Designing a minibinder against an exported protein from Bordetella avium

The target is an exported protein from the bacterium Bordetella avium, and the chain used here may be one domain of it.

Target sequence: MRRLLPSLALSLFALNAHSAPPSQNAPGQPAAMQATLLQGKLTFNLPEGFNARELPAGRTEEGTAGASGNIYANPQTRQIVVVAEAPVSDDATDDDKRFLSHAAQGYVRQQKQAAPDYRVTKEETIQIKGMNVHRIDATGTFAGSLSQNTSFLTRSGPRLGVVQVVSRESDAQGHADLVQRVLRGSR

The site combines several surfaces. Strands offer nonpolar residues such as Ile71, Ile80, Val82 and Val162, with the charged Arg53 and Arg78 nearby. One helix presents Phe99, Ala103, Tyr107 and Gln110, and another carries the acidic pair Glu61 and Glu62. Loops around Pro56, Pro87, Ala115 and Ala143 complete the site.

The binder is an 87-residue chain that folds into three helices, with a short loop between the second and third.

Starting design: SSSSSSSSSSEELEEEVKKLQREIYDLQPKIAKVGDEEAYYLLYRYMYLMVFFAAHPGPISKLIKALKRIIKAFKEFLEEKEEEEEE

The predicted pose of the binder on its target:
């Protein structure tokens, strides 16, 4: 007993495991929560089991002024979804595809520097609801565990939007389901 | 060595970033081993910072300040958890 760190989150997991799946209703029920980005221009539904926390507001002294976001985590599956926005710099190109390509290059460079085994497995620009979205699929070690990461970079006027989906490498199906939810969106 | 002096301060800041990122990388498994929700929230704060700075880069000196704040938060968290285990 004293070896168990008291975690109210662990007790929540145990209680939820005794019944039928948390949502017994078929697809078409409202999701437990909806993620929104760019004032609703990109929305998608998370399955049950995710908790939301607001990320710290951006700070001028850290170069993140005007940034905001939410993180959604499922403690049982260890899946993570980050949705975040930041202002586009004043000298950015007004060509969204060129802007997103440059932002993705910077993002990949930083990821490789932060995690030596980071590898891009797929990169493409797609359309979601008429917006250009740059998608990056990668693998790498996060916090000591091999993970898969799908990042979606997009822009609406003066704001960059980012969705990041992170799952354990071994959970290919769970990762694919979350990615499909982002692609499909809400309604 | 024979590099022009005009590039040395930028190279010093980039080396400091690499050093701080290496320190964070080494701390991450220790944070994850605690494994509670707050541990994962701290790891996600770092991931969030990296996404934003990559997409909207500012001066390297500001990134250094942000990385140092992450390291401080990681170390304080680990110290708090070590004290709890000794009880």
């Amino acid at each position: 007993m004293r070896r168990l760190l008291p975690s109210l989150a662990l007790s929540l997991f145990a209680l939820n495991a005794h019944s039928a799946p948390p949502s017994q209703n078929a697809p078409g029920q409202p999701a437990a929560m909806q993620a929104t980005l760019l004032q609703g221009k990109l929305t998608f539904n998370l399955p049950e089991g995710f908790n939301a926390r607001e990320l710290p507001a951006g700070r001028t002294e850290e170069g993140t002024a005007g940034a905001s976001g939410n993180i959604y985590a499922n403690p049982q599956t260890r899946q993570i979804v980050v949705v975040a926005e930041a202002p586009v710099s004043d000298d950015a190109t007004d060509d969204d595809k060129r802007f997103l390509s440059h932002a993705a290059q910077g993002y990949v460079r930083q990821q490789k520097q932060a995690a030596p085994d980071y590898r891009v497995t797929k990169e493409e620009t797609i359309q979601i609801k008429g917006m250009n979205v740059h998608r990056i699929d990668a693998t790498g070690t996060f916090a000591g565990s091999l993970s898969q990461n799908t990042s979606f970079l997009t822009r609406s006027g003066p704001r960059l939007g980012v969705v990041q989906v992170v799952s354990r490498e071994s959970d290919a199906q769970g990762h694919a389901d979350l990615v499909q939810r982002v692609l499909r969106g809400s309604r | 060595s024979s590099s022009s002096s005009s590039s040395s301060s930028s190279e010093e800041l980039e080396e400091e970033v690499k050093k701080l990122q290496r320190e964070i990388y080494d701390l991450q498994p220790k944070i994850a081993k605690v494994g509670d929700e707050e541990a994962y929230y701290l790891l996600y704060r770092y991931m969030y910072l990296m996404v934003f700075f990559a997409a909207h880069p500012g001066p390297i000196s500001k990134l250094i300040k942000a990385l140092k704040r992450i390291i401080k938060a990681f170390k304080e968290f680990l110290e708090e958890k070590e004290e709890e285990e000794e009880e």

Both the structures and the outcomes below are computed, not measured, and whether any of these designs really binds is unknown. Each design is compared with the best design so far, which at first is the starting design.

Problem: Three substitutions are made together, Q28M in the binder's first helix and E38D and F52N in its second. What happens to predicted binding?

Solution: Predicted binding is weaker, so the starting design stays the best so far. Binder Asp38 keeps the salt bridge that Glu38 made with target Arg53, and Met28 keeps contact with target Ala143 while adding Phe142. The loss is at position 52, where Phe rests against target Ala67 and Ala86 but Asn makes only faint contacts. A small polar side chain probably fills this nonpolar patch poorly, though the trio doesn't prove which change matters.

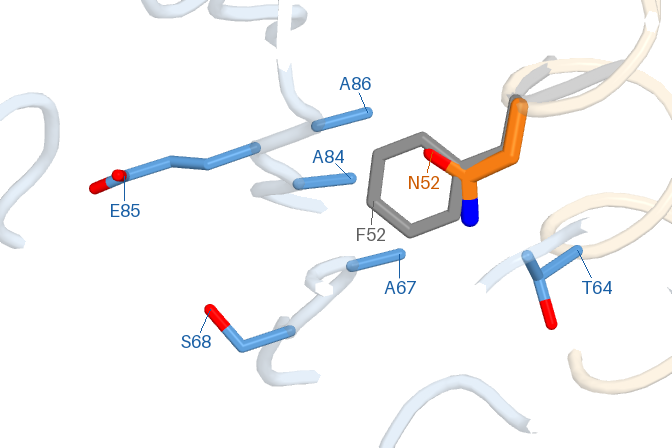
Close-up of F52N, with the old side chain in gray, the new one in orange and target residues including Ala67, Ala84 and Ala86 in blue. Throughout, dashed lines are the polar contacts of just the one model drawn; the text follows the consensus of the predictions, so the two can differ.

Problem: Q28Y changes a single residue in the first helix, replacing a polar side chain with a large aromatic one. Does the calculation favor it?

Solution: It is disfavored, and the best design so far is unchanged. Gln28 rests against target Ala143, while Tyr28 hydrogen-bonds to that residue's backbone. But the whole binder shifts, and Lys18, Tyr25 and Leu43 lose contacts with target Gln113, Ala115 and Phe142 respectively. The likely reason is size: the bulkier ring seems to gain its bond at the expense of its neighbors.

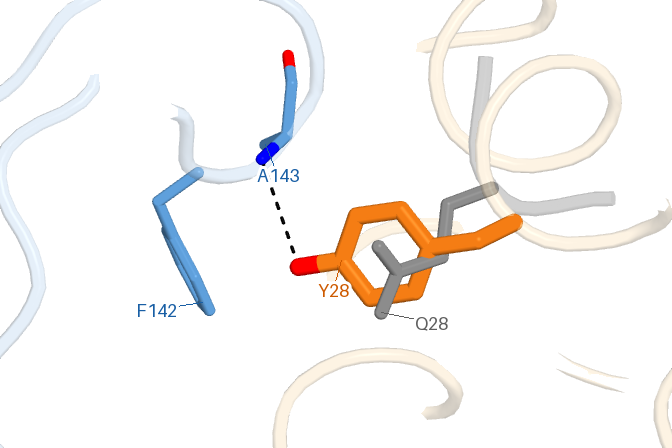
Close-up of Q28Y beside target residues Phe142 and Ala143.

Problem: Y40A + Y41A + V51I trims two tyrosines in the second helix and enlarges a valine further along it. What is the net effect?

Solution: There is essentially no change in predicted binding, and the starting design remains the reference. Tyr40 gives up a hydrogen bond to target Arg78, and Tyr41 gives up its contacts with Arg53 and Ile71. Ile51 still touches target Val162 and Gln164, exchanging Tyr107 for Val82. Gains and losses may cancel here, but the combination cannot show how much each contributes.

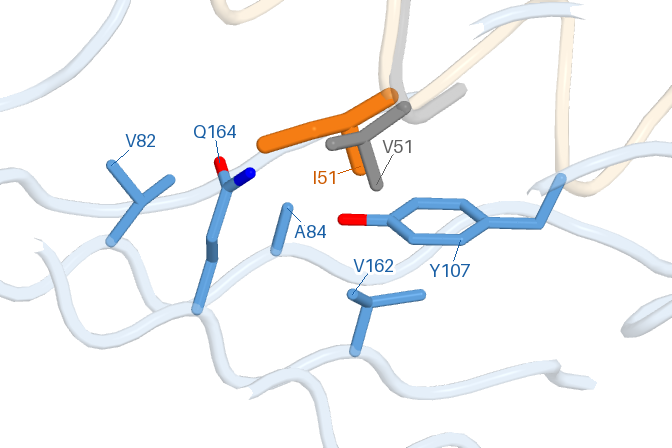
Close-up of V51I with target residues Val82, Tyr107, Val162 and Gln164.

Problem: K33E + Y41A + A54G touches the first helix, the second helix and the loop after it. How does this design compare?

Solution: Predicted binding is stronger, and this becomes the best design so far. Residue 33 has no steady target contact before or after. Tyr41 leaves target Arg53 and Ile71, and Ala41 replaces neither contact. In the loop, Ala54 rests against target Tyr107, whereas Gly54 forms a backbone-to-backbone hydrogen bond with it. Glycine's lack of a side chain may permit that closer approach, but the credit cannot be assigned to one substitution.

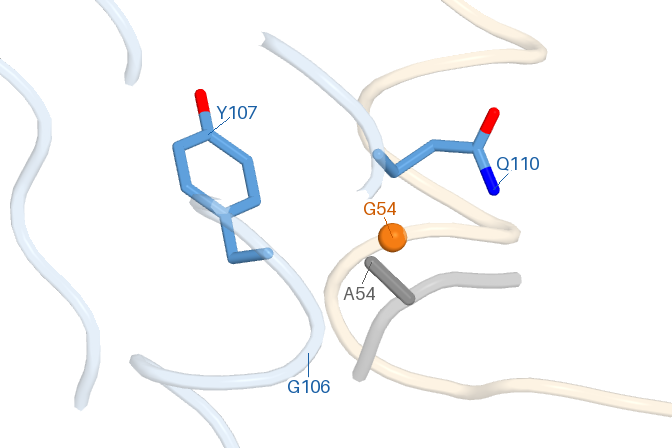
Close-up of A54G with target residues Gly106, Tyr107 and Gln110.

Problem: R22K + Y25L + F52K changes two residues in the first helix and returns to position 52 in the second, this time with a positive charge. What follows?

Solution: Predicted binding is far weaker, so the previous best stands. The binder adopts a different placement altogether. Residue 22 has no steady contact either way. Tyr25 leaves target Ala115 and Pro116, and Leu25 touches Gln113 instead. Phe52 loses target Ala84, Glu85 and Ala86, while Lys52 hydrogen-bonds to the backbone of Gly63. A charged side chain is probably a poor substitute for an aromatic one on this mostly nonpolar patch, but the changes are not separated.

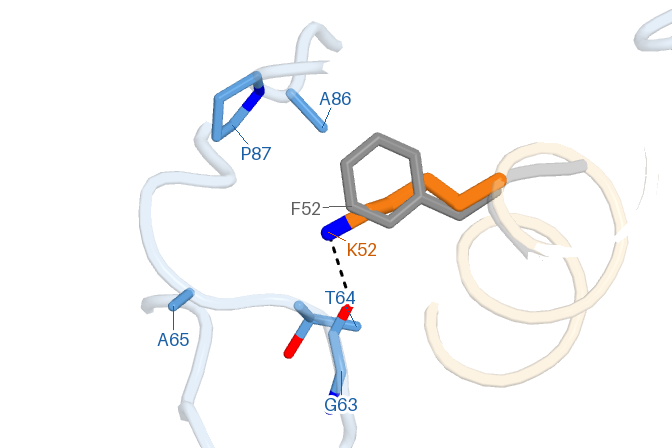
Close-up of F52K, with the old binder laid onto the new pose, beside target residues Gly63, Thr64, Ala86 and Pro87.

Problem: F52D tests position 52 alone, with a negative charge. Can the interface accommodate it?

Solution: The calculation strongly disfavors it, and the best design so far is kept. Phe52 covers target Ala84, Glu85 and Ala86, while Asp52 has only a faint contact with Gly63. The binder shifts, and although Tyr40, Tyr44 and His56 pick up new contacts, they do not rescue the prediction. With no other change present, the loss belongs to this substitution. The plain inference is that a short, charged side chain cannot replace the nonpolar cover of Phe.

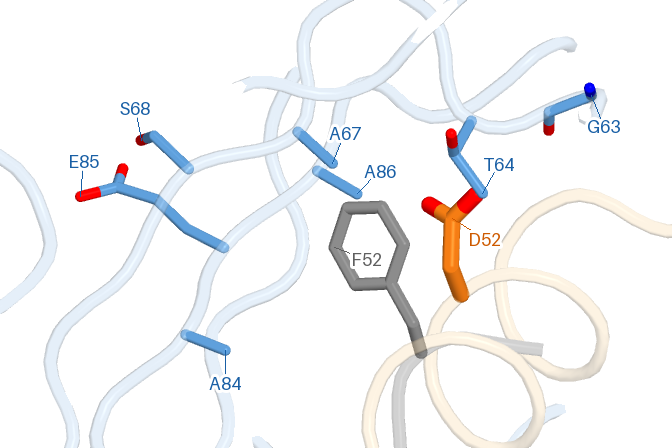
Close-up of F52D with target residues Gly63, Ala67, Ala84, Glu85 and Ala86.

Problem: E14D shortens an acidic side chain near the start of the first helix. Does the length matter?

Solution: Predicted binding is about the same, and the best design so far does not change. Neither Glu14 nor Asp14 has a steady target contact. Elsewhere, binder Arg69 loses some packing against target Glu62. A residue outside the interface that keeps its charge would be expected to have little influence.

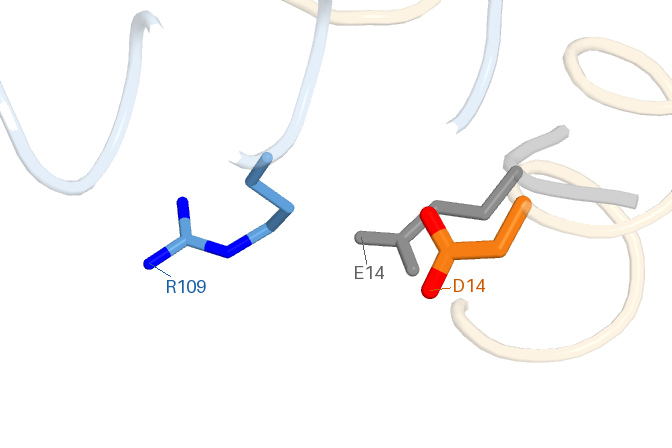
Close-up of E14D with target residue Arg109.

Problem: L42D + Y46F + K65G combines two changes in the second helix with one in the third. Where does this leave the prediction?

Solution: It stays roughly level, so nothing is carried forward. Residue 42 makes no steady contact in either form. Phe46 rests more firmly on target Ala114 than Tyr46 did, while Gly65 loses a faint touch on Glu61. His56 gains contacts with target Ser89, but Leu43 and Arg69 lose theirs with Ala143 and Glu62. These modest exchanges may offset one another.

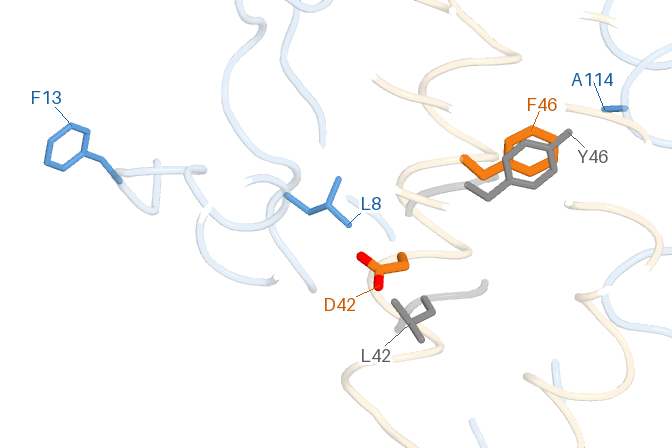
Close-up of Y46F and L42D with target residues Leu8, Phe13 and Ala114.

Problem: L43K + Y46N + K62R makes two second-helix residues more polar and exchanges one positive residue for another in the third helix. Is the interface maintained?

Solution: Predicted binding is far weaker, and the best design so far is retained. The model gives no reliable placement for this binder, so its new contacts cannot be read. Before the change, Leu43 touches target Phe142 and Ala143, and Lys62 hydrogen-bonds to the backbone of Thr60. A charge at position 43 is a plausible cause, since it would face nonpolar residues, but the trio leaves this unproven.

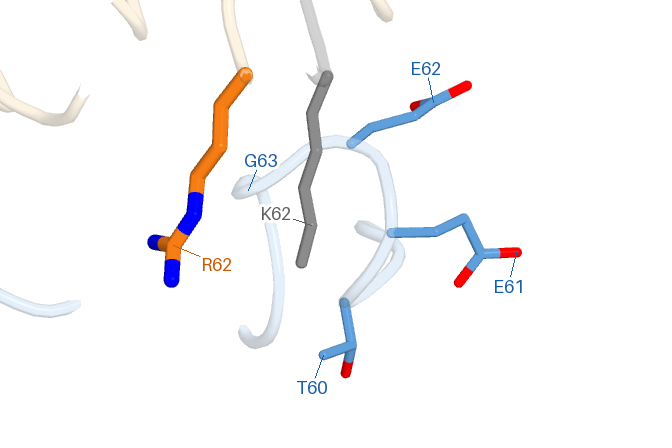
Close-up of K62R with target residues Thr60, Glu61, Glu62 and Gly63.

Problem: G54I puts a large nonpolar side chain into the loop where the best design so far has glycine. Does the extra surface help?

Solution: Predicted binding is weaker, so Gly54 stays. Ile54 touches target Ala103, Tyr107 and Leu160, more residues than Gly54 reached, but the backbone hydrogen bond with Tyr107 is gone. The binder also shifts, costing Gln28 its hydrogen bond to the backbone of Ala143. Bulk at this close point probably pushes the chains out of their preferred arrangement.

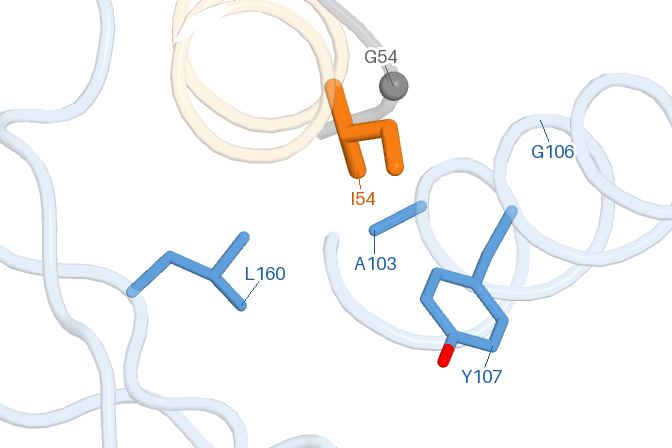
Close-up of G54I, with the old binder laid onto the new pose, beside target residues Ala103, Gly106, Tyr107 and Leu160.

Problem: H56M exchanges a polar ring for a flexible nonpolar side chain in the same loop. What does the calculation say?

Solution: It favors the substitution, and H56M joins the best design so far. His56 only grazes target Pro87 and Leu160. Met56 settles against both and also reaches Ala86, Val88 and Phe99. Small losses at Gln21 and Arg69 do not outweigh this. The natural inference is that a nonpolar side chain suits a largely nonpolar pocket.

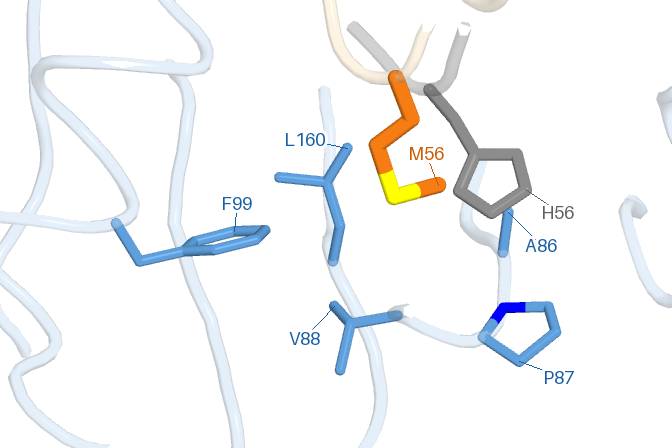
Close-up of H56M with target residues Ala86, Pro87, Val88, Phe99 and Leu160.

Problem: L43Y + M50Q + F53L changes three residues along the second helix. Do they improve the fit?

Solution: Predicted binding is about the same, and the best design so far remains in place. Tyr43 loses Leu43's contacts with target Phe142 and Ala143. Gln50 gives up Ala114 but hydrogen-bonds to Gln110, and Leu53 touches Gly63 where Phe53 touched Glu62. The binder shifts as well. New polar bonds may be balanced by lost packing, though the three effects cannot be separated.

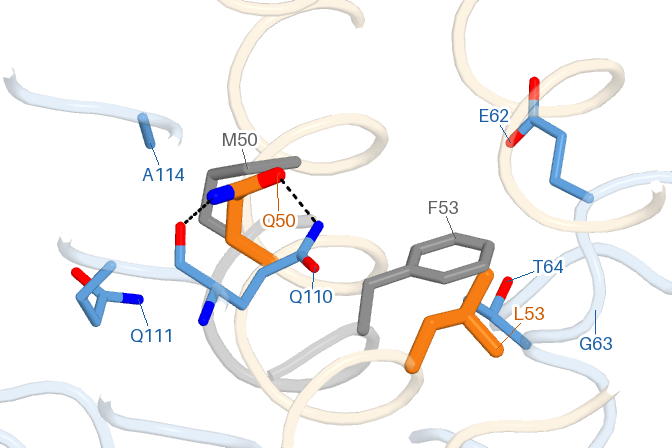
Close-up of M50Q and F53L with target residues Glu62, Gly63, Gln110 and Ala114.

Problem: M50N changes position 50 alone, to a shorter polar side chain. Is that enough to matter?

Solution: Yes: predicted binding is stronger, and Asn50 is carried forward. Met50 rests on target Gln110 and Ala114. Asn50 drops Ala114 but keeps Gln110 and adds a hydrogen bond to it. Gln21 loses its own hydrogen bond to target Gln113, while Tyr44 and Arg69 gain contacts with Arg53 and Glu62. A polar partner for a polar glutamine is the likeliest benefit.

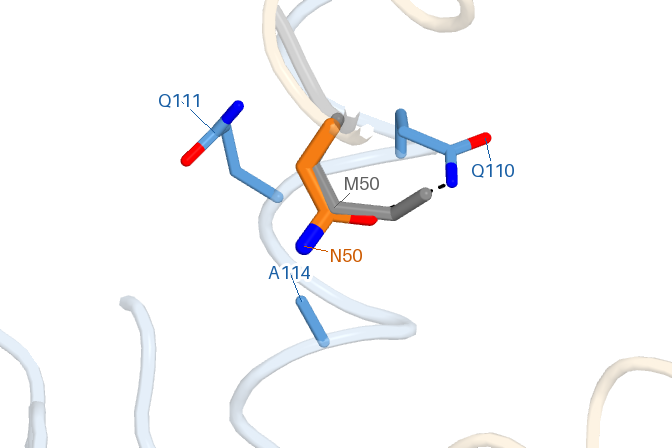
Close-up of M50N with target residues Gln110, Gln111 and Ala114.

Problem: V51I + F53A + G58P enlarges one second-helix residue, shrinks another and stiffens the loop. What is the combined result?

Solution: The calculation favors the set, which becomes the best design so far. Ile51 leaves target Tyr107 but gains Val82 and Gln164 while keeping Val162. Phe53 leaves Glu62 and Gly63, and Ala53 rests on Gln110. Residue 58 has no steady contact in either form. Tyr48 also gains a hydrogen bond to the backbone of Pro56. Better nonpolar contact from the larger Ile51 may contribute, but no single substitution earns the credit.

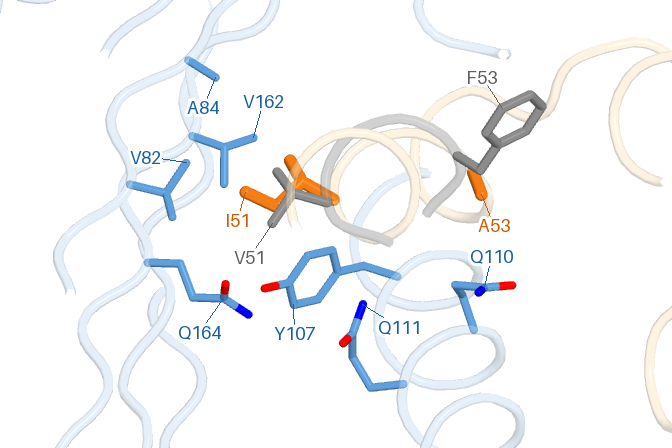
Close-up of V51I and F53A with target residues Val82, Tyr107, Gln110, Val162 and Gln164.

Problem: Y25F removes only a hydroxyl group from an aromatic residue in the first helix. Is that group needed?

Solution: Apparently not: predicted binding is about the same, and Tyr25 is kept. Both side chains rest on target Ala115, Pro116 and Thr141. Pro29 loses its contact with Ala143, without a visible effect on the outcome. The aromatic ring seems to do the work here, since no hydrogen bond from the tyrosine is seen.

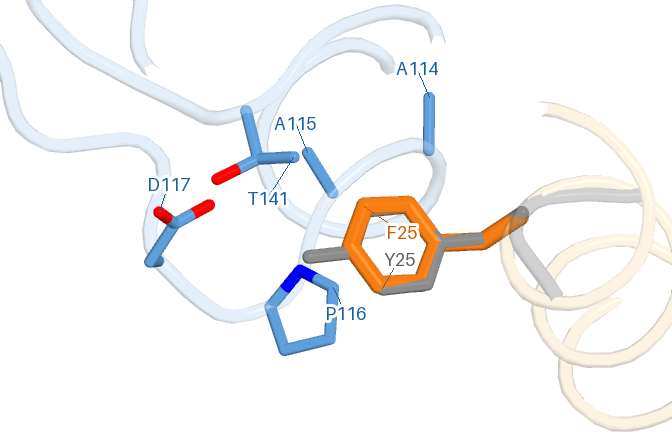
Close-up of Y25F with target residues Ala115, Pro116, Asp117 and Thr141.

The overall best is therefore the design with K33E + Y41A + A54G + H56M + M50N + V51I + F53A + G58P, and its predicted binding is far stronger than that of the starting design.

Final design: SSSSSSSSSSEELEEEVKKLQREIYDLQPKIAEVGDEEAYALLYRYMYLNIFAGAMPPPISKLIKALKRIIKAFKEFLEEKEEEEEE

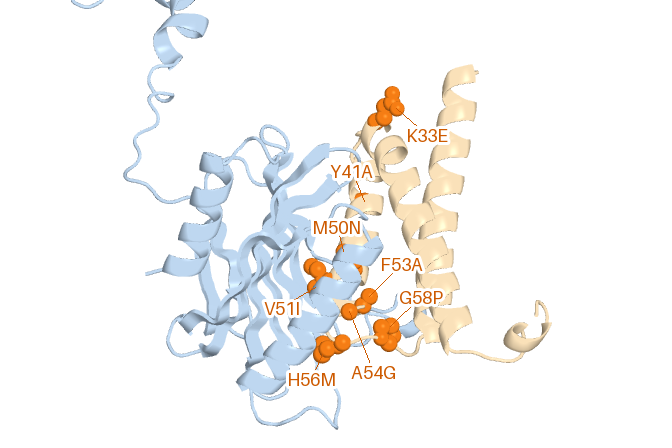
The whole final complex, with the target in pale blue, the binder in pale orange and the side chains that differ from the start shown as orange spheres.

What does this target want from a binder? The predictions favor a large aromatic residue at position 52, against target Ala67, Ala84 and Ala86. Asp alone is strongly disfavored there, and Asn and Lys appear only in weaker combinations. Position 56 calls for a flexible nonpolar side chain such as Met, facing Pro87, Val88, Phe99 and Leu160.

Position 50 favors a compact polar residue: Asn hydrogen-bonds to Gln110, while Gln, tried only in a mixed set, brings no net gain. Position 54 favors Gly over bulky Ile, although Gly's advantage over Ala is not isolated. Ile51 fits well beside Val82 and Val162, but its own contribution is also unresolved.

In the first helix, Gln28 is preferred to Tyr, and an aromatic residue at position 25 suits Ala115 and Pro116, with or without its hydroxyl. Around these positions, acidic Glu37 pairs with target Arg53, and basic Arg45 and Arg69 pair with Glu62. The main things to avoid are charge at position 52 and bulk at position 54. Charge at position 43 also looks risky, though that warning rests on a combined change.